Client: The target is a bacterial transcriptional regulator, possibly a single domain of it, with the sequence MPKLDLSQIEPHIGSNYPAPFDTPCKARSGLRLSEAGEVTQFGANLMTLSPGAWSSQRHHHSTEDEIVMIISGHPTLYESSTGVPLSPGDVTVHPMGNGIGHHMKNETDADVIYLVVGGRNPETDSAVYPDIDLDLPANGTPDRIYQHKDGTPY

The starting minibinder is SDDGGGQTIPQRRAEDLRNAEFFLEAMQKLIRDAKGLSEENRRQLQELRAELLRQYNRAKREPTPANFKQLRRLIARSFFLARRVRADLRAQ

Backbone model:
Amino acid sequence: MPKLDLSQIEPHIGSNYPAPFDTPCKARSGLRLSEAGEVTQFGANLMTLSPGAWSSQRHHHSTEDEIVMIISGHPTLYESSTGVPLSPGDVTVHPMGNGIGHHMKNETDADVIYLVVGGRNPETDSAVYPDIDLDLPANGTPDRIYQHKDGTPY
Amino acid sequence: SDDGGGQTIPQRRAEDLRNAEFFLEAMQKLIRDAKGLSEENRRQLQELRAELLRQYNRAKREPTPANFKQLRRLIARSFFLARRVRADLRAQ
């Protein structure tokens, strides 16, 4: 069916980050639209952030571009310590390989909903987390492992 | 999106227990503190919180795949109940 029935998609609550980096992301929900629709060349997720939740840890990707469109609510985009407030209809773009970490925070008392679309290159992509002792390097397989920046496992 | 890293089974289970603890507290704060909470929403929060606590203790005592699957289902229900309750409070 070309129209997805969103009610049939199992939501993912929280994140896969190791403790303590999971804490600010616990009150987020994601519907993995691309997987549900068997779309394979990129990922697309419908995300909900409860008040106080972060979209992610601040990060950038080596081989995966990312585009975000705000559907509802007013998250704040952070690429540095200075935030940029966003509104429904706003779009943010995050080209791969530019070294600019990004994430959003819901600093309001209402839910935020956004669509995020990104490249899907799990065998070649590295994610870098500038603010914390966390790394997700490419390893030539789709099964990447979170580690310390010195390369040791959590 | 940033969803690419894997976890071992023990890491996933520890995270599930921490998420359950988070939602137990979040629902308790709504029950205690929300101004204008309807009796129906209070009852639903109380009932789901009790169910989550029971499953949390069961999964800790008997760490089986089925018990953690059920725990994750209750975590998701807690997220969406809390979302609905917040929407109701804003509409007042």
């Amino acid at each position: 069916m070309p129209k997805l029935d969103l009610s049939q998609i199992e939501p993912h609550i929280g994140s896969n980050y190791p403790a303590p980096f999971d804490t600010p992301c616990k009150a987020r929900s994601g519907l993995r639209l691309s997987e549900a629709g068997e779309v394979t060349q990129f990922g697309a997720n419908l995300m909900t952030l409860s008040p106080g939740a972060w979209s992610s840890q601040r990060h950038h990707h080596s081989t995966e571009d990312e585009i975000v469109m705000i559907i509802s609510g007013h998250p704040t985009l952070y690429e540095s310590s200075t935030g940029v407030p966003l509104s429904p209809g706003d779009v943010t773009v995050h080209p791969m390989g530019n070294g600019i970490g990004h994430h959003m925070k819901n600093e309001t008392d209402a839910d935020v909903i956004y669509l995020v679309v990104g490249g899907r290159n799990p065998e070649t992509d590295s994610a870098v987390y500038p603010d914390i002792d966390l790394d997700l390097p490419a390893n030539g397989t789709p099964d990447r492992i979170y580690q310390h920046k010195d390369g040791t496992p959590y | 999106s940033d969803d690419g890293g894997g976890q071992t089974i023990p890491q996933r289970r520890a995270e599930d227990l921490r998420n359950a603890e988070f939602f137990l507290e979040a629902m308790q704060k709504l029950i205690r503190d929300a101004k204008g909470l309807s009796e129906e929403n209070r009852r639903q929060l109380q009932e789901l919180r009790a169910e989550l606590l029971r499953q949390y203790n069961r999964a800790k005592r008997e760490p089986t795949p089925a018990n953690f699957k059920q725990l994750r289902r209750l975590i998701a229900r807690s997220f969406f109940l809390a979302r609905r309750v917040r929407a109701d409070l804003r509409a007042q």

Consultant: All structures and binding outcomes here are computed, not measured.

Client: What does A76L do to the binder?

Consultant: It is predicted to be severely damaging. A76, in helix 3, rests against the target's I13, and with leucine no reliable binding pose emerges. The spot probably has room only for a small side chain.

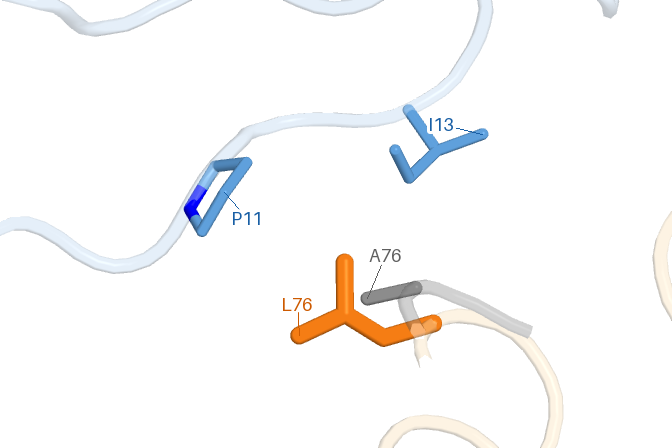
A76L near target P11 and I13, with the old side chain gray, the new one orange and target residues blue. Only one of the repeated predictions is pictured each time, with dashes for its possible hydrogen bonds; a bond that most other predictions lack is treated as absent in the text.

Client: And G5L/R90Y?

Consultant: Predicted affinity falls. G5, in the binder's N-terminal loop, makes a backbone hydrogen bond to target N16, while R90, in helix 3, forms a salt bridge with target D109 and touches A110. Tyrosine cannot supply that charge, but without a dependable pose neither substitution can be singled out.

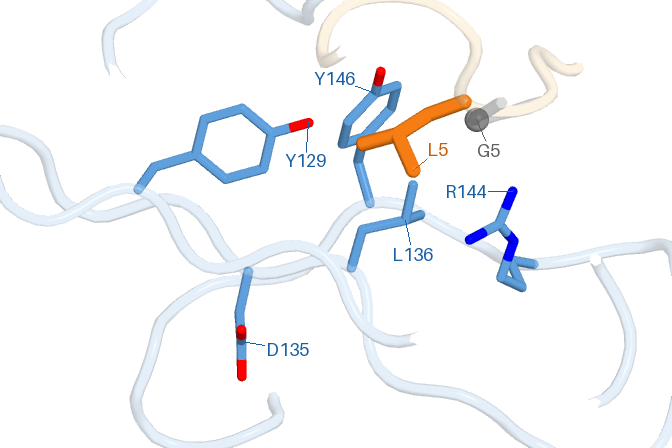
G5L, overlaid on the earlier pose, near target L136, R144 and Y146.

Client: How does D2F/R86A fare?

Consultant: It is predicted to weaken binding, and its placement is uncertain. The loop's D2 hydrogen-bonds to target Y17 and Y129. R86, in helix 3, hydrogen-bonds to target S50, lies against P51 and pairs with D111. Both replacements remove polar groups, so either could be responsible.

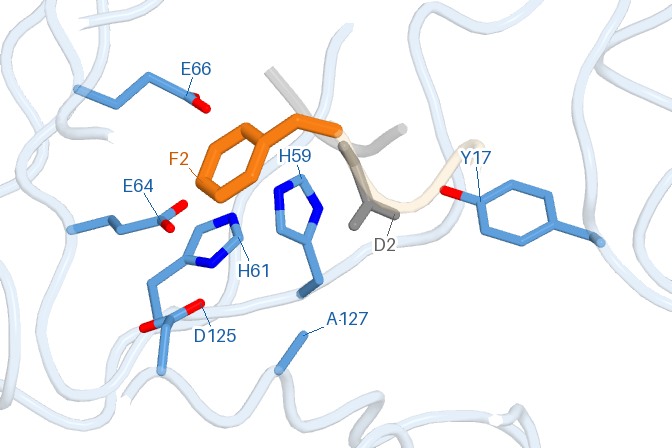
D2F, overlaid on the earlier pose, near target Y17, H59 and E66.

Client: What about G4A/Q7Y?

Consultant: The predicted effect is strongly negative, with no trustworthy pose. In the starting loop, G4 only grazes target L136, R144 and Y146, and Q7 lies against target N16, hydrogen-bonding to its backbone. Lost flexibility or added bulk may be the cost.

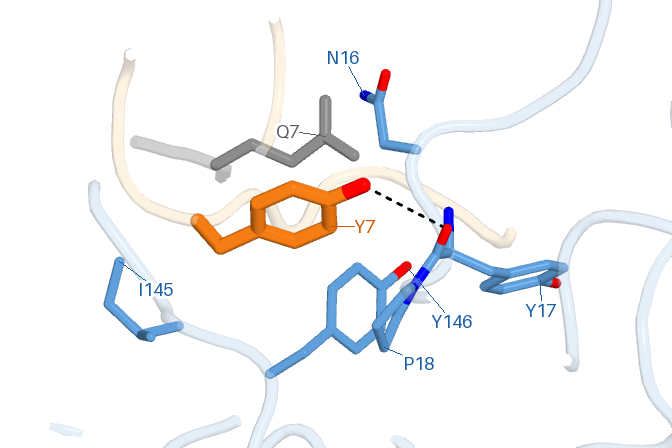
Q7Y near target N16, Y17 and P18.

Client: What happens with R18Q/R83A?

Consultant: This variant is predicted to boost binding greatly and becomes the incumbent. R18, in helix 1, had a salt bridge with target D22 but sat near the like-charged K26. R83, in helix 3, touched target T48 and paired with D111. Both replacements make only faint contact, and the binder's Q7 loses its hydrogen bond. These losses do not explain the gain.

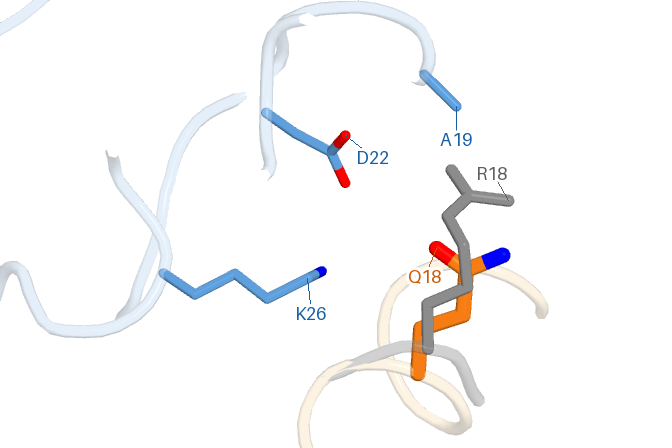
R18Q near target A19, D22 and K26.

Client: What does A87R do on that background?

Consultant: It is predicted to be tolerated, with no real change, so the incumbent stays. A87, in helix 3, has no consistent target contact, and arginine merely brushes target D111 without forming a salt bridge.

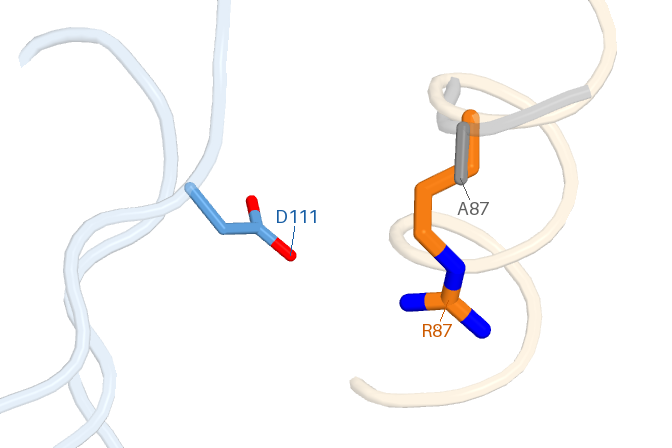
A87R near target D111.

Client: And G5V?

Consultant: Valine is predicted to diminish binding. It keeps the backbone bond to target N16 and adds contact with L136 and Y146. However, the binder's G6 loses its backbone bond to target R144, and R90 loses its salt bridge with target D109. Together with the leucine variant, this suggests the loop prefers glycine here.

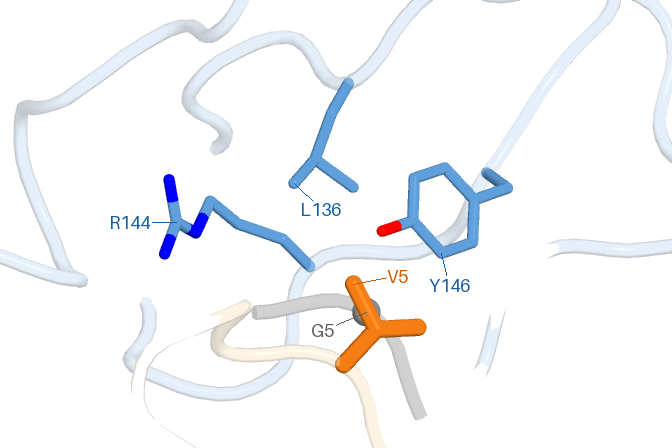
G5V near target L136, R144 and Y146.

Client: How about F22L/R86K?

Consultant: Predicted affinity falls sharply. F22, in helix 1, lies against target K26 and A27, but leucine holds no lasting contact. Lysine keeps the charge of R86 yet loses its links to target S50, P51 and D111. The binder shifts, with G6 replacing G5 at target N16. Ring shape and arginine's broad hydrogen-bonding tip may both matter.

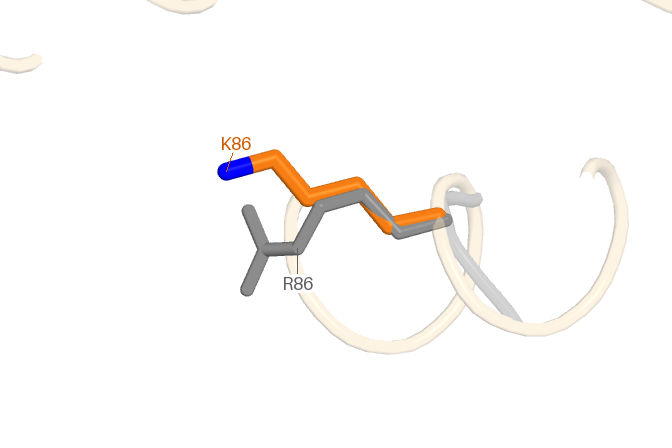
R86K, with the old binder overlaid on the new pose and no target residue close enough to draw.

Client: What comes of A76W/F80V?

Consultant: The pair is predicted to be very damaging, leaving no credible pose. Tryptophan may crowd target I13, as leucine seemed to. Valine also removes the helix 3 ring that rests on target P11, so the blame cannot be divided.

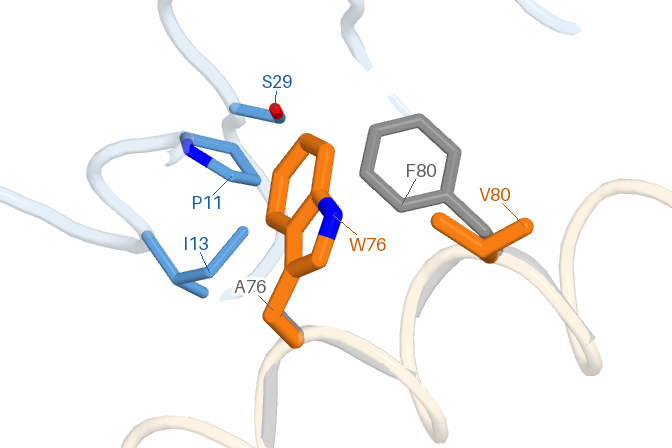
A76W/F80V, overlaid on the earlier pose, near target P11, I13 and S29.

Client: And D2Y/N19L?

Consultant: This is predicted to strengthen binding, and it becomes the incumbent. Y2 gives up aspartate's hydrogen bonds to target Y17 and Y129 and only skims N45. In helix 1, L19 trades a hydrogen bond to target K26 for packing against I13 and K26, while the binder's E15 gains contact with target D22 and a salt bridge to K26. Leucine plausibly suits that greasy patch, though either substitution could drive the gain.

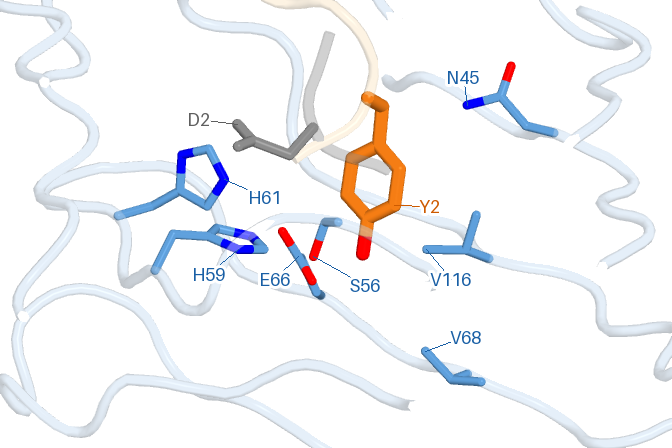
D2Y near target N45, H59 and E66.

Client: What is the result of Q7Y/R86I?

Consultant: A large negative effect is predicted. Isoleucine loses everything R86 did at target S50, P51 and D111. Position 7 leaves target N16 and makes backbone bonds to R144 and Y146 as the binder shifts. A similar slip occurred with F22L/R86K, so losing R86 may contribute.

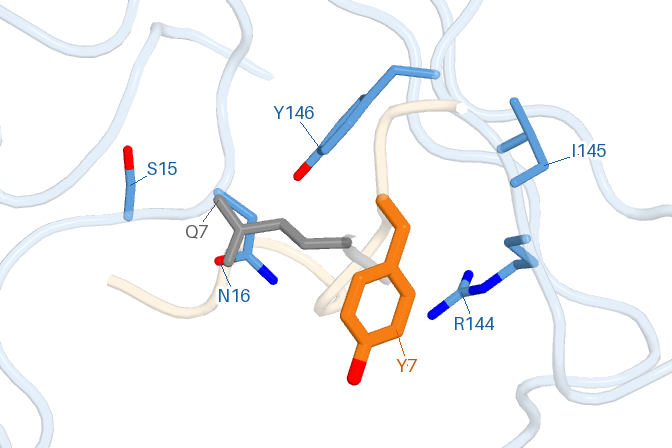
Q7Y near target N16, R144 and Y146.

Client: What about Q18T/A83V?

Consultant: Predicted affinity drops steeply. The faint contacts of Q18 with target D22 and K26, and of A83 with target D111, disappear, and the binder adopts a different pose. Both new residues are beta-branched, which helices tend to dislike, but the contacts alone do not explain so large a loss.

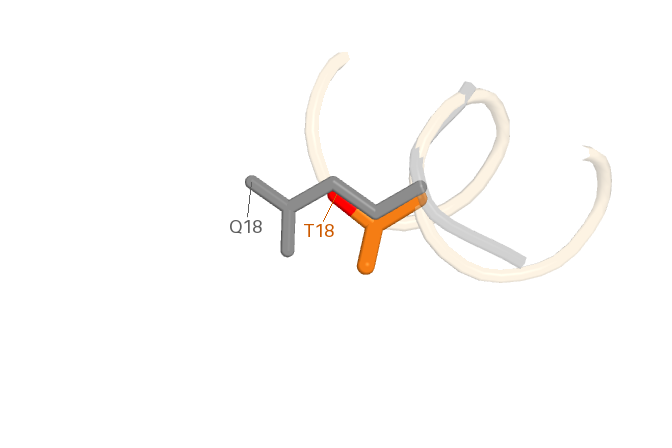
Q18T, with the old binder overlaid on the new pose and no target residue close enough to draw.

Client: And the reversion Y2D?

Consultant: It is predicted to weaken binding greatly. The pose moves, and aspartate only grazes target H61 without recovering its original hydrogen bonds. Since L19 is still present, tyrosine matters in its own right. Its slight contact with target N45 hardly explains this, although a negative charge may sit poorly near target E66.

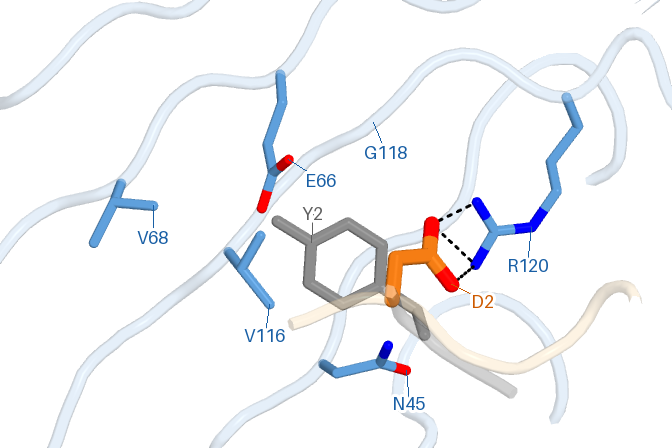
Y2D near target N45, E66 and R120.

Client: What does the reversion Q18R do?

Consultant: It is predicted to be advantageous and becomes the incumbent. Arginine restores the salt bridge with target D22, apparently outweighing its nearness to K26 and the loss of the bridge from binder E15 to that lysine. This suggests R83A drove the earlier paired gain, although it was never tried alone.

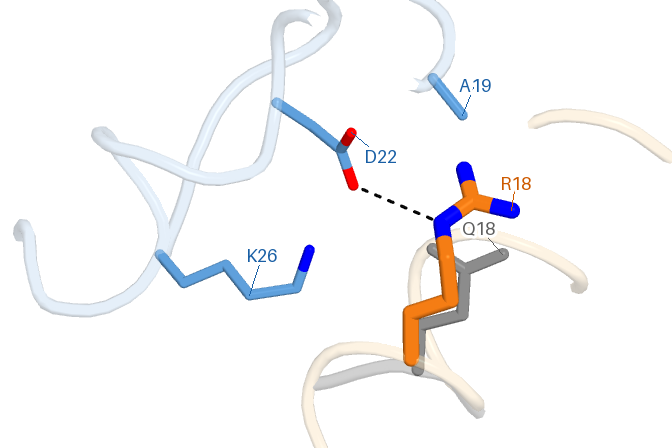
Q18R near target A19, D22 and K26.

Client: And G4Q/F22Q?

Consultant: The pair is predicted to diminish binding markedly. Q4 gains a hydrogen bond to target N45, but Q22 loses the ring's contacts with target K26 and A27. The binder shifts, breaking the backbone bonds from G5 to target N16 and from G6 to target R144. A similar slip accompanied F22L/R86K, hinting that the ring helps seat the binder.

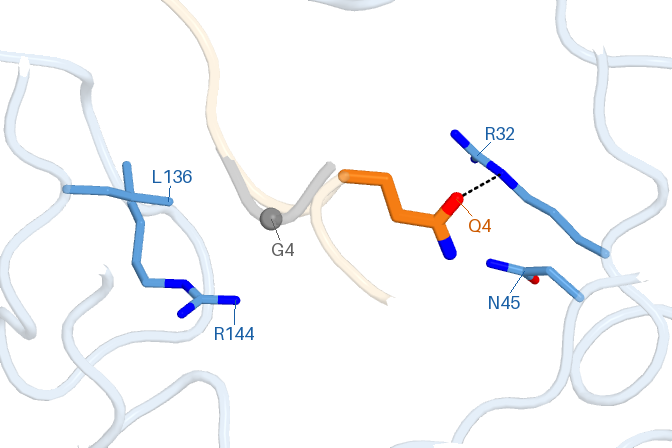
G4Q near target R32, N45 and R144.

Client: Which design is best overall?

Consultant: The one carrying D2Y/N19L/R83A, with a confidently modelled interface and predicted affinity far above the start: SYDGGGQTIPQRRAEDLRLAEFFLEAMQKLIRDAKGLSEENRRQLQELRAELLRQYNRAKREPTPANFKQLRRLIARSFFLAARVRADLRAQ

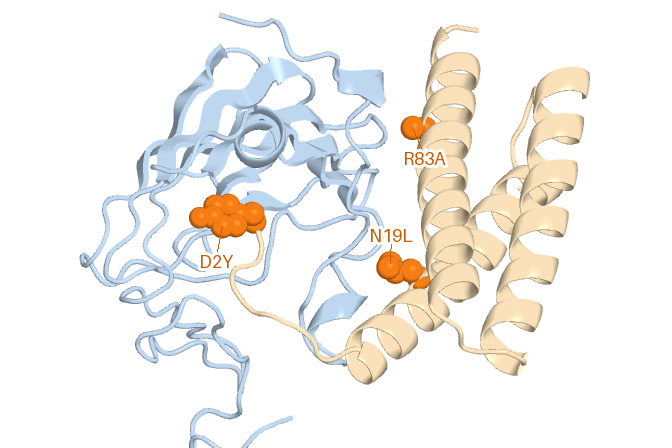
The final complex, target pale blue and binder pale orange, with side chains that differ from the start as orange spheres.

Client: What does this target want from a binder?

Consultant: The predictions favor a hydrophobic cluster around target I13, made of binder L19, F23, I75, F79 and a small A76. Beside it, F22 covers target K26 and A27, and F80 meets target P11. Of these, F23, I75 and F79 were never varied.

Around that cluster, they favor arginines at binder positions 18, 86 and 90, facing target D22, D111 and D109, though the evidence for the last two comes from paired substitutions. Alanine appears to suit position 83 despite giving up a salt bridge. The loop does best with tyrosine at 2, glycines at 4 to 6 and glutamine at 7, keeping its bonds to target N16 and R144.

They disfavor bulk at 5 or 76 and aspartate at 2 alongside L19, and every variant that replaces F22 or R86 is predicted to bind more weakly. An extra contact seems to be worth little when it disturbs the loop's backbone bonds.